Swapping side chains on an antibody against a FeoA-like protein

The target is the ferrous iron transporter FeoA-like domain-containing protein from Planctomycetota bacterium.

Target sequence: MSPSEPSLATLALNHRGIVREVVGNGAAADRLRELGLTRGTSVELLRQAPFGGPMIFSLRGYQLCLRPTEAAKVLVGLSTSPQ

Starting antibody Fv, with each chain numbered sequentially: VH: EVQLQESGPSLVKPSQTLSLTCSVTGDSVTRDEFSWIRKFPGNKLEYMGYINSDGSTYYHPSLKSRISITRDTSKNQHYLQLSSVTTEDTATYYCANMNLFYWGEGTLVTVSA VL: DIVLTQSPATLSVTPGDSVSLSCRASQSISSFVHWYQQKSHESPRLLIKYAKRSASGIPSRFSGSGSGTDFTLSINSVETEDFGMYFCQQDYYEPETFGGGTKLEIK

Predicted complex (target, then binder):
Amino acid sequence: MSPSEPSLATLALNHRGIVREVVGNGAAADRLRELGLTRGTSVELLRQAPFGGPMIFSLRGYQLCLRPTEAAKVLVGLSTSPQ
Amino acid sequence: EVQLQESGPSLVKPSQTLSLTCSVTGDSVTRDEFSWIRKFPGNKLEYMGYINSDGSTYYHPSLKSRISITRDTSKNQHYLQLSSVTTEDTATYYCANMNLFYWGEGTLVTVSA
Amino acid sequence: DIVLTQSPATLSVTPGDSVSLSCRASQSISSFVHWYQQKSHESPRLLIKYAKRSASGIPSRFSGSGSGTDFTLSINSVETEDFGMYFCQQDYYEPETFGGGTKLEIK
């Protein structure tokens, strides 16, 4: 895992990321892709439980709950560059 | 396993609409994001835009007034339309799946009177 | 748009030489740089993703490094099949952008 890379786990509350890649080749990564975490998907962090608890994200019409370790597998970029 | 194949005319006249088809096998246009990228003479690459798994699109701002990316889920195809072309739109056009970093073979389109 | 500046534009080498190709971003793009090889009449082939992760089936003589704004593709002991164009690409910010390329050619 690369804790310094921008991922869903590093999003700030109410910030959006654009999915670039779900890292890994195992069943857990495949499940994340099947849940709609595919390249180009815009994802917003709605809530995070304290003390490293679950994170709730918004994806195009539904909500998804992920643990930080799962969220860290989802690399994200940004929709616009800074000035 | 995944195959992407571009098709369409190789010659288009200025002011017309360029229309290309990407046929997808080994993947689904409703499962992944699919992109169009072009390479100009002189080896410059331009990312044109994409259609997402849910059908939403993104277009490069410089092309936004002229570009349309669509799909037909029953044929497992996606399409590029670029209107009002000029000779500066002459390029090799690729469809791609950037999640898997797969590119089609590319098709050269020449815009000439 | 993020500008990726590749240097040198052309690199003339003899097989067996080791080389480094540079890609510099106009602002930080973290590690979201991908390197491609494109030979004449072929589609781009991914070599390295996310600055340093080798693509499947890529020879170990290709490696990548860097983060932020400065990125390097290294080829240890260039082979005759390595001549061609090399591009970097970023996908941290939309729109995704490509560098202008480095041509690796035989001396």

The structures and binding effects described here, however plausible, are computed rather than measured.

1. What does heavy-chain N99S, in CDR-H3, do to binding? Prediction: The candidate scores above the starting design and becomes the incumbent. Serine rests against target R39, as asparagine did. Elsewhere, heavy-chain Y50 now meets target G40, and heavy-chain S53 gains a hydrogen bond to target T38. The smaller side chain may let the heavy chain settle more comfortably against this patch.

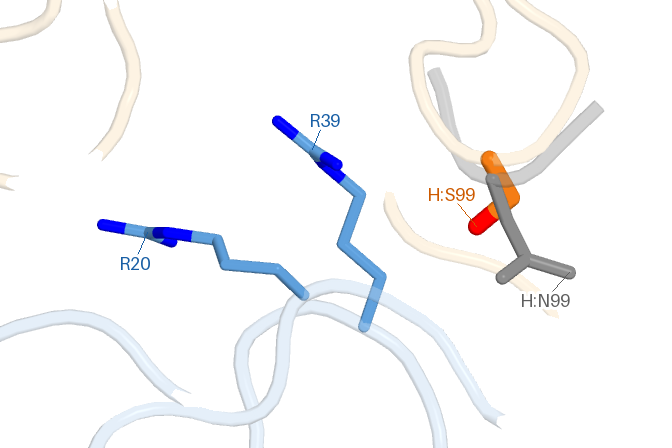
Heavy-chain N99S near target R20 and R39, with the old side chain in gray, the new one in orange and target residues in blue. Dashes in these pictures mark polar contacts in a single prediction; the description keeps to bonds found in a majority of the models.

2. How does light-chain Y93N, in CDR-L3, fare? Prediction: The swap is predicted to weaken binding and is dropped. Tyrosine lies along target L78, T80, S81 and P82, whereas the shorter asparagine only grazes L78. Neighboring light-chain E94 also loses its backbone hydrogen bond with target L78, suggesting that the ring helps hold this loop against the target's tail.

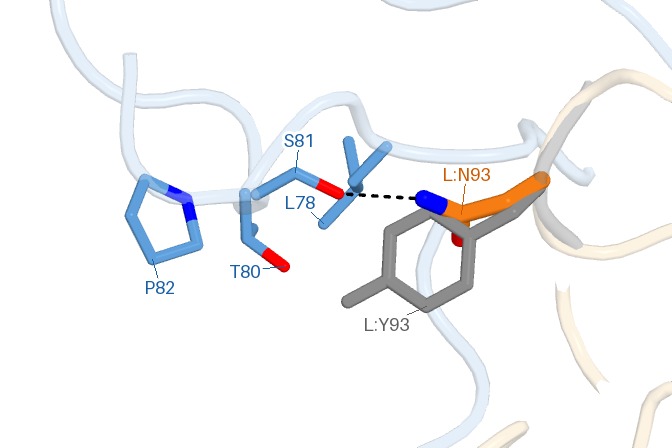
Light-chain Y93N with target L78, T80, S81 and P82.

3. What happens when light-chain E96Y replaces an acid with an aromatic ring in CDR-L3? Prediction: This candidate scores below the incumbent. Glutamate forms a salt bridge with target R39. Tyrosine offers a hydrogen bond instead and leans on target R20 and R39, but these contacts apparently do not make up for the lost charge pairing.

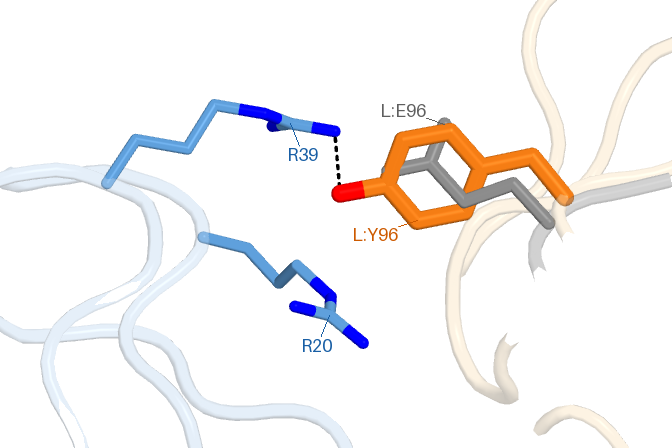
Light-chain E96Y beside target R20 and R39.

4. What follows from heavy-chain S99G, in CDR-H3? Prediction: Predicted binding is weaker, so serine stays. Glycine keeps little of serine's contact with target R39, and adjacent heavy-chain M98 loses touch with that arginine too. Since serine outscores both asparagine and glycine, the position seems to suit a small side chain, while having none may leave the loop too flexible.

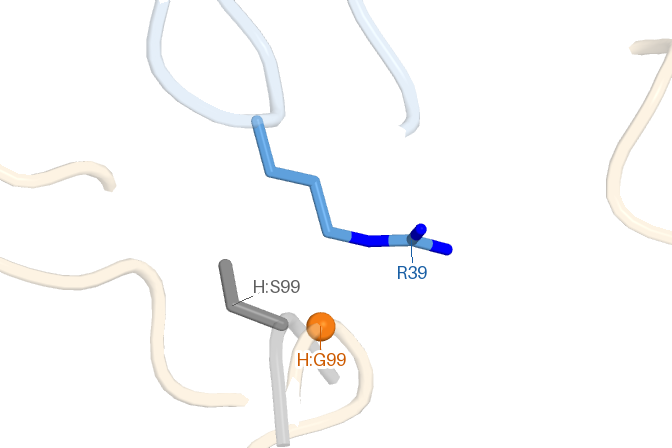
Heavy-chain S99G next to target R39.

5. Does heavy-chain S53G, in CDR-H2, change anything? Prediction: The candidate scores about level with the incumbent, which is retained. The serine hydrogen-bonds to target T38 and R60, while glycine makes no lasting contact with the target. Those bonds may be worth little overall, as often happens when water can satisfy the same polar groups.

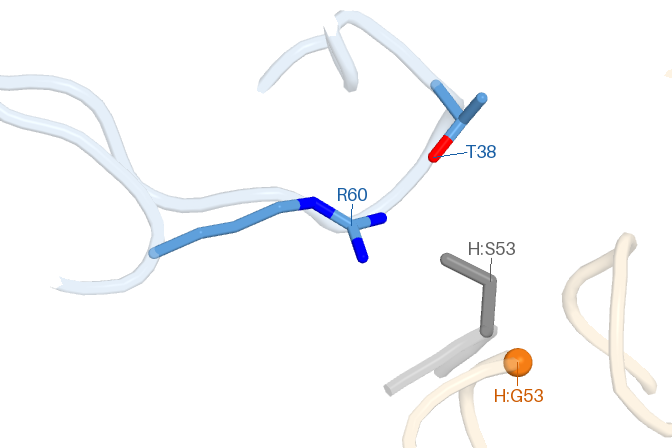
Heavy-chain S53G with target T38 and R60.

6. Where does heavy-chain E33W, in CDR-H1, leave the design? Prediction: It scores far below the incumbent. Glutamate lies against target R39 and forms a salt bridge with it. With tryptophan, the complex cannot be modelled reliably, so the new contacts are unknown. One possibility is that the bulky, rigid indole does not fit beside the arginine.

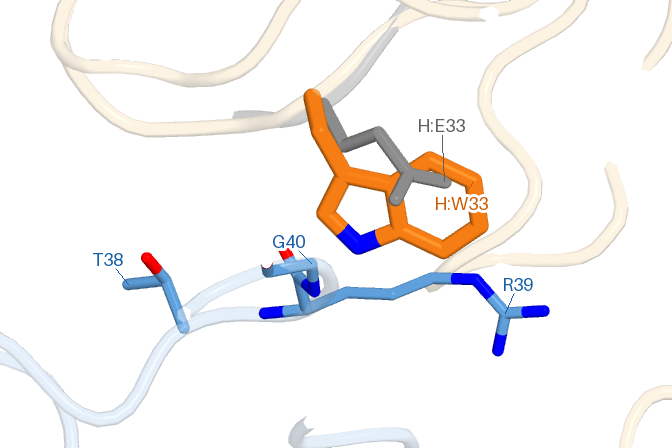
Heavy-chain E33W, overlaid on the incumbent's pose, with target T38, R39 and G40.

7. What is the effect of light-chain E96D, which keeps the negative charge in CDR-L3? Prediction: This swap is predicted to weaken binding, and glutamate remains. Aspartate is shorter by a methylene group, and the salt bridge to target R39 gives way to a marginal contact. Together with the tyrosine result, this suggests that the position needs both charge and reach.

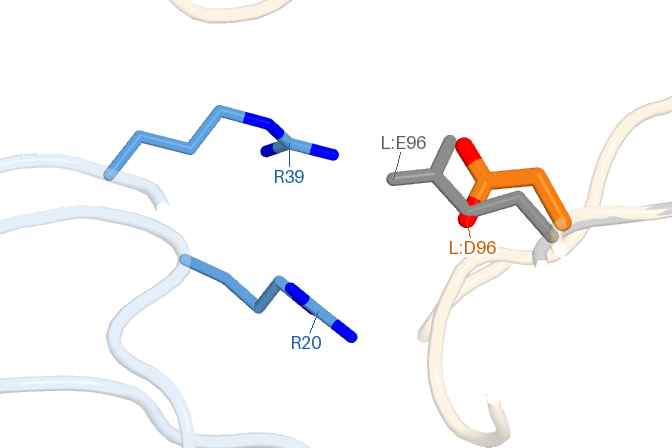
Light-chain E96D near target R20 and R39.

8. How does light-chain F32Y, adding a hydroxyl in CDR-L1, compare? Prediction: The candidate scores below the incumbent. Phenylalanine nestles among target P6, R20, L75 and V76. Tyrosine touches target E5 and hydrogen-bonds to the backbone of P6 and V76, but gives up L75, while light-chain S31 loses its hydrogen bond to target E5. The new bonds may not repay the cost of stripping water from the hydroxyl and making room for it.

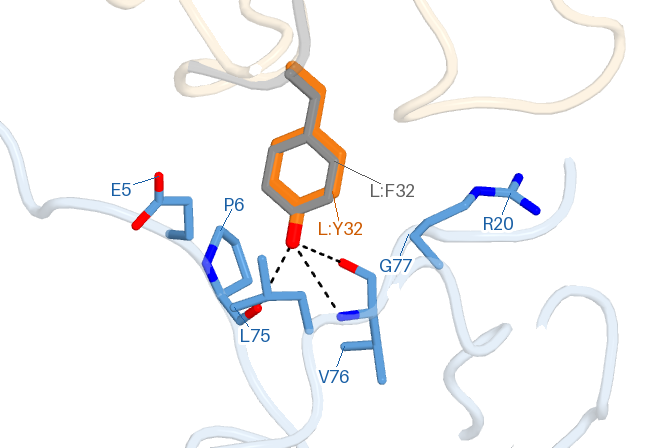
Light-chain F32Y among target E5, P6, R20, L75 and V76.

9. What does light-chain S30L, also in CDR-L1, bring? Prediction: Predicted binding is much weaker, and serine is kept. Both side chains touch target P6, and the hydrogen bond from light-chain S31 to target E5 disappears. Leucine may crowd the loop, but the contacts alone do not explain so large a drop.

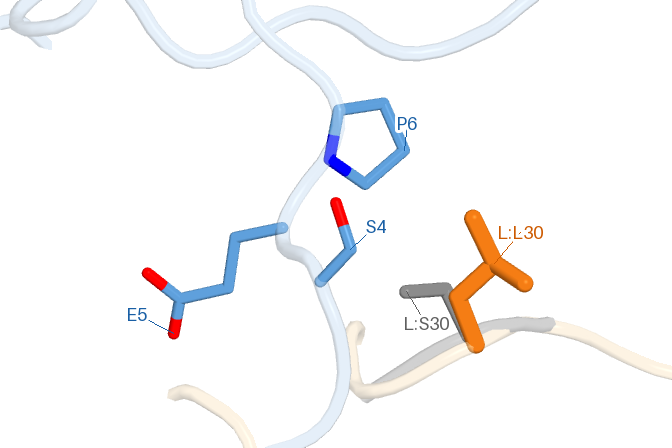
Light-chain S30L alongside target S4, E5 and P6.

10. What comes of light-chain Y92G, in CDR-L3? Prediction: The candidate scores far below the incumbent. Glycine preserves the backbone hydrogen bond with target L78, but the ring's packing against target P6, G77 and L78 is gone. Light-chain Y93 also lets go of target S81 and P82. Backbone pairing seems insufficient here without a side chain to cover the nearby surface.

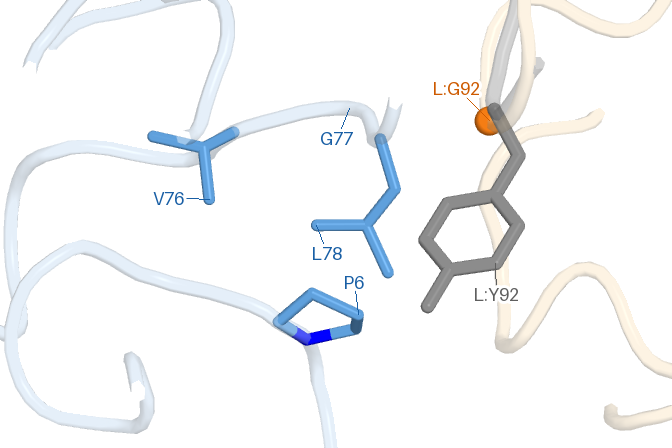
Light-chain Y92G with target P6, V76, G77 and L78.

11. How does the design respond to light-chain F32V, in CDR-L1? Prediction: The swap is predicted to weaken binding greatly and is set aside. Valine retains target P6 but no longer reaches R20, L75 or V76. Contacts shift farther away too: light-chain D91 gains a salt bridge to target R20, while heavy-chain Y50 and N52 lose target G40. Underfilling this site may tilt the whole antibody.

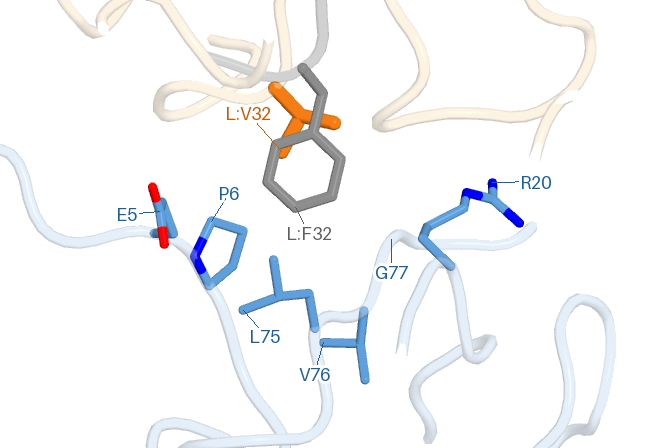
Light-chain F32V amid target P6, R20, L75 and V76.

12. What about light-chain Y92V, a branched hydrophobic residue in CDR-L3? Prediction: Predicted binding is far weaker, so tyrosine stays. No trustworthy bound structure emerges to show what becomes of the contacts with target P6, G77 and L78. As glycine also fares poorly, a reasonable inference is that this surface calls for a broad side chain.

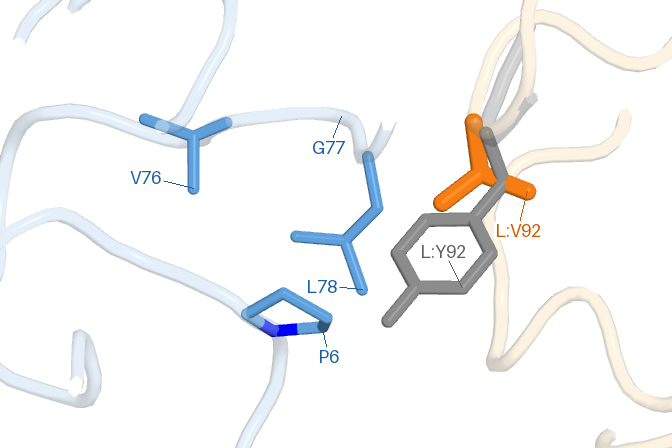
Light-chain Y92V near target P6, V76, G77 and L78.

13. What does light-chain Y50F do by removing a hydroxyl in CDR-L2? Prediction: It is predicted to strengthen binding and joins heavy-chain N99S in the incumbent. The ring still lies against target E21 and L75, although its hydrogen bond to E21 is lost, as is the one from heavy-chain S53 to target T38. The contacts offer no clear reason for the gain. Perhaps burying the hydroxyl costs more than its bond returns.

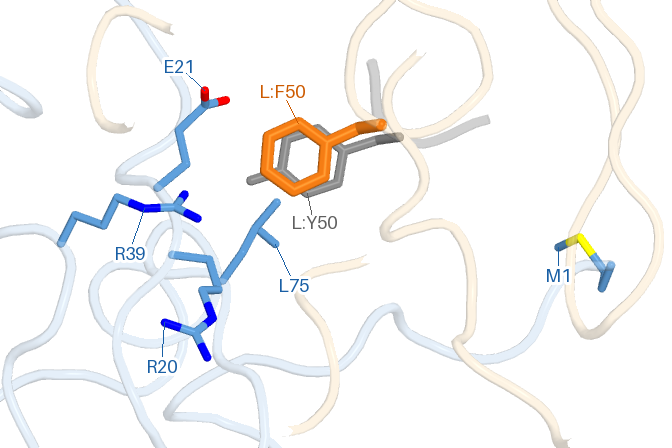
Light-chain Y50F with target R20, E21, R39 and L75.

14. How does heavy-chain E33Q, trading an acid for an amide in CDR-H1, turn out? Prediction: The candidate scores above the incumbent and replaces it. Glutamine stays against target R39, with a hydrogen bond in place of the salt bridge, and heavy-chain S53 regains its bond to target T38. Light-chain D91 and E96 already pair with that arginine, so a neutral group of similar shape may ease repulsion among the acids without adding tryptophan's bulk.

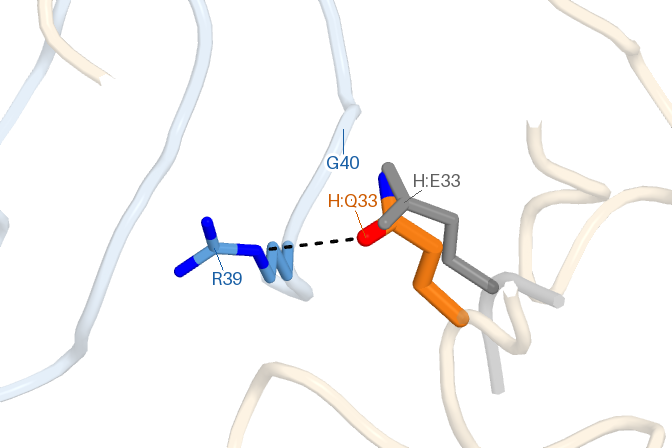
Heavy-chain E33Q beside target R39 and G40.

15. Where does light-chain F32L, in CDR-L1, land? Prediction: It scores below the incumbent, which keeps phenylalanine. Leucine holds on to target P6 but misses R20, L75 and V76. Light-chain D91 gains a salt bridge to target R20, while light-chain S31 and R53 lose their bonds to target E5 and E21, respectively. Hydrophobic character alone does not seem to substitute for the flat ring.

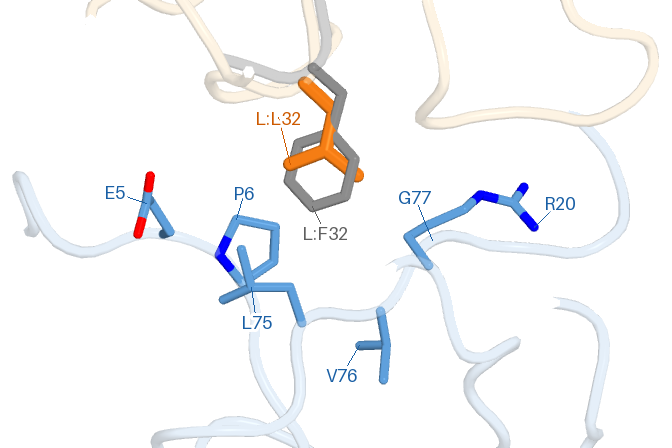
Light-chain F32L among target P6, R20, L75 and V76.

The best design overall combines heavy-chain E33Q/N99S with light-chain Y50F. It scores far above the starting design, and its interface is modelled with confidence.

Final sequence: VH: EVQLQESGPSLVKPSQTLSLTCSVTGDSVTRDQFSWIRKFPGNKLEYMGYINSDGSTYYHPSLKSRISITRDTSKNQHYLQLSSVTTEDTATYYCANMSLFYWGEGTLVTVSA VL: DIVLTQSPATLSVTPGDSVSLSCRASQSISSFVHWYQQKSHESPRLLIKFAKRSASGIPSRFSGSGSGTDFTLSINSVETEDFGMYFCQQDYYEPETFGGGTKLEIK

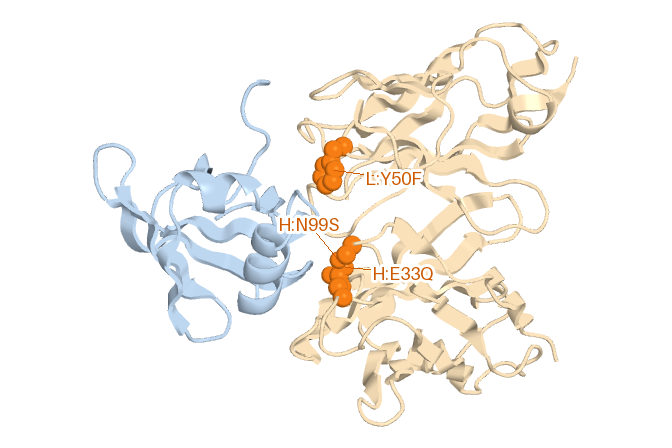
The whole final complex, with the target in pale blue, the binder in pale orange and the side chains that differ from the start as orange spheres.

The predictions favor a binder that covers the target's P6 and L75 to L78 surface with aromatic rings. Light-chain position 32 does best with phenylalanine, ahead of both smaller hydrophobic residues and tyrosine. Light-chain positions 92 and 93 favor tyrosine over the smaller residues tried, and light-chain position 50 favors a ring without a hydroxyl against target E21 and L75.

Around target R39, the predictions favor carefully placed charge: a full-length glutamate at light-chain 96, a neutral glutamine at heavy-chain 33 and a small serine nearby at heavy-chain 99. Other modelled salt bridges, untested by swaps, link light-chain D91 to target R39, light-chain E94 to target R20, light-chain K49 to target E21, light-chain R53 to target E5 and E21, and heavy-chain D54 to target R60.

The predictions argue against shrinking the rings at light-chain 32, 92 and 93, shortening the acid at light-chain 96 or exchanging it for tyrosine, and placing tryptophan at heavy-chain 33, glycine at heavy-chain 99 or leucine at light-chain 30. On this target, a side chain's fit appears a better guide to predicted binding than an extra hydrogen bond.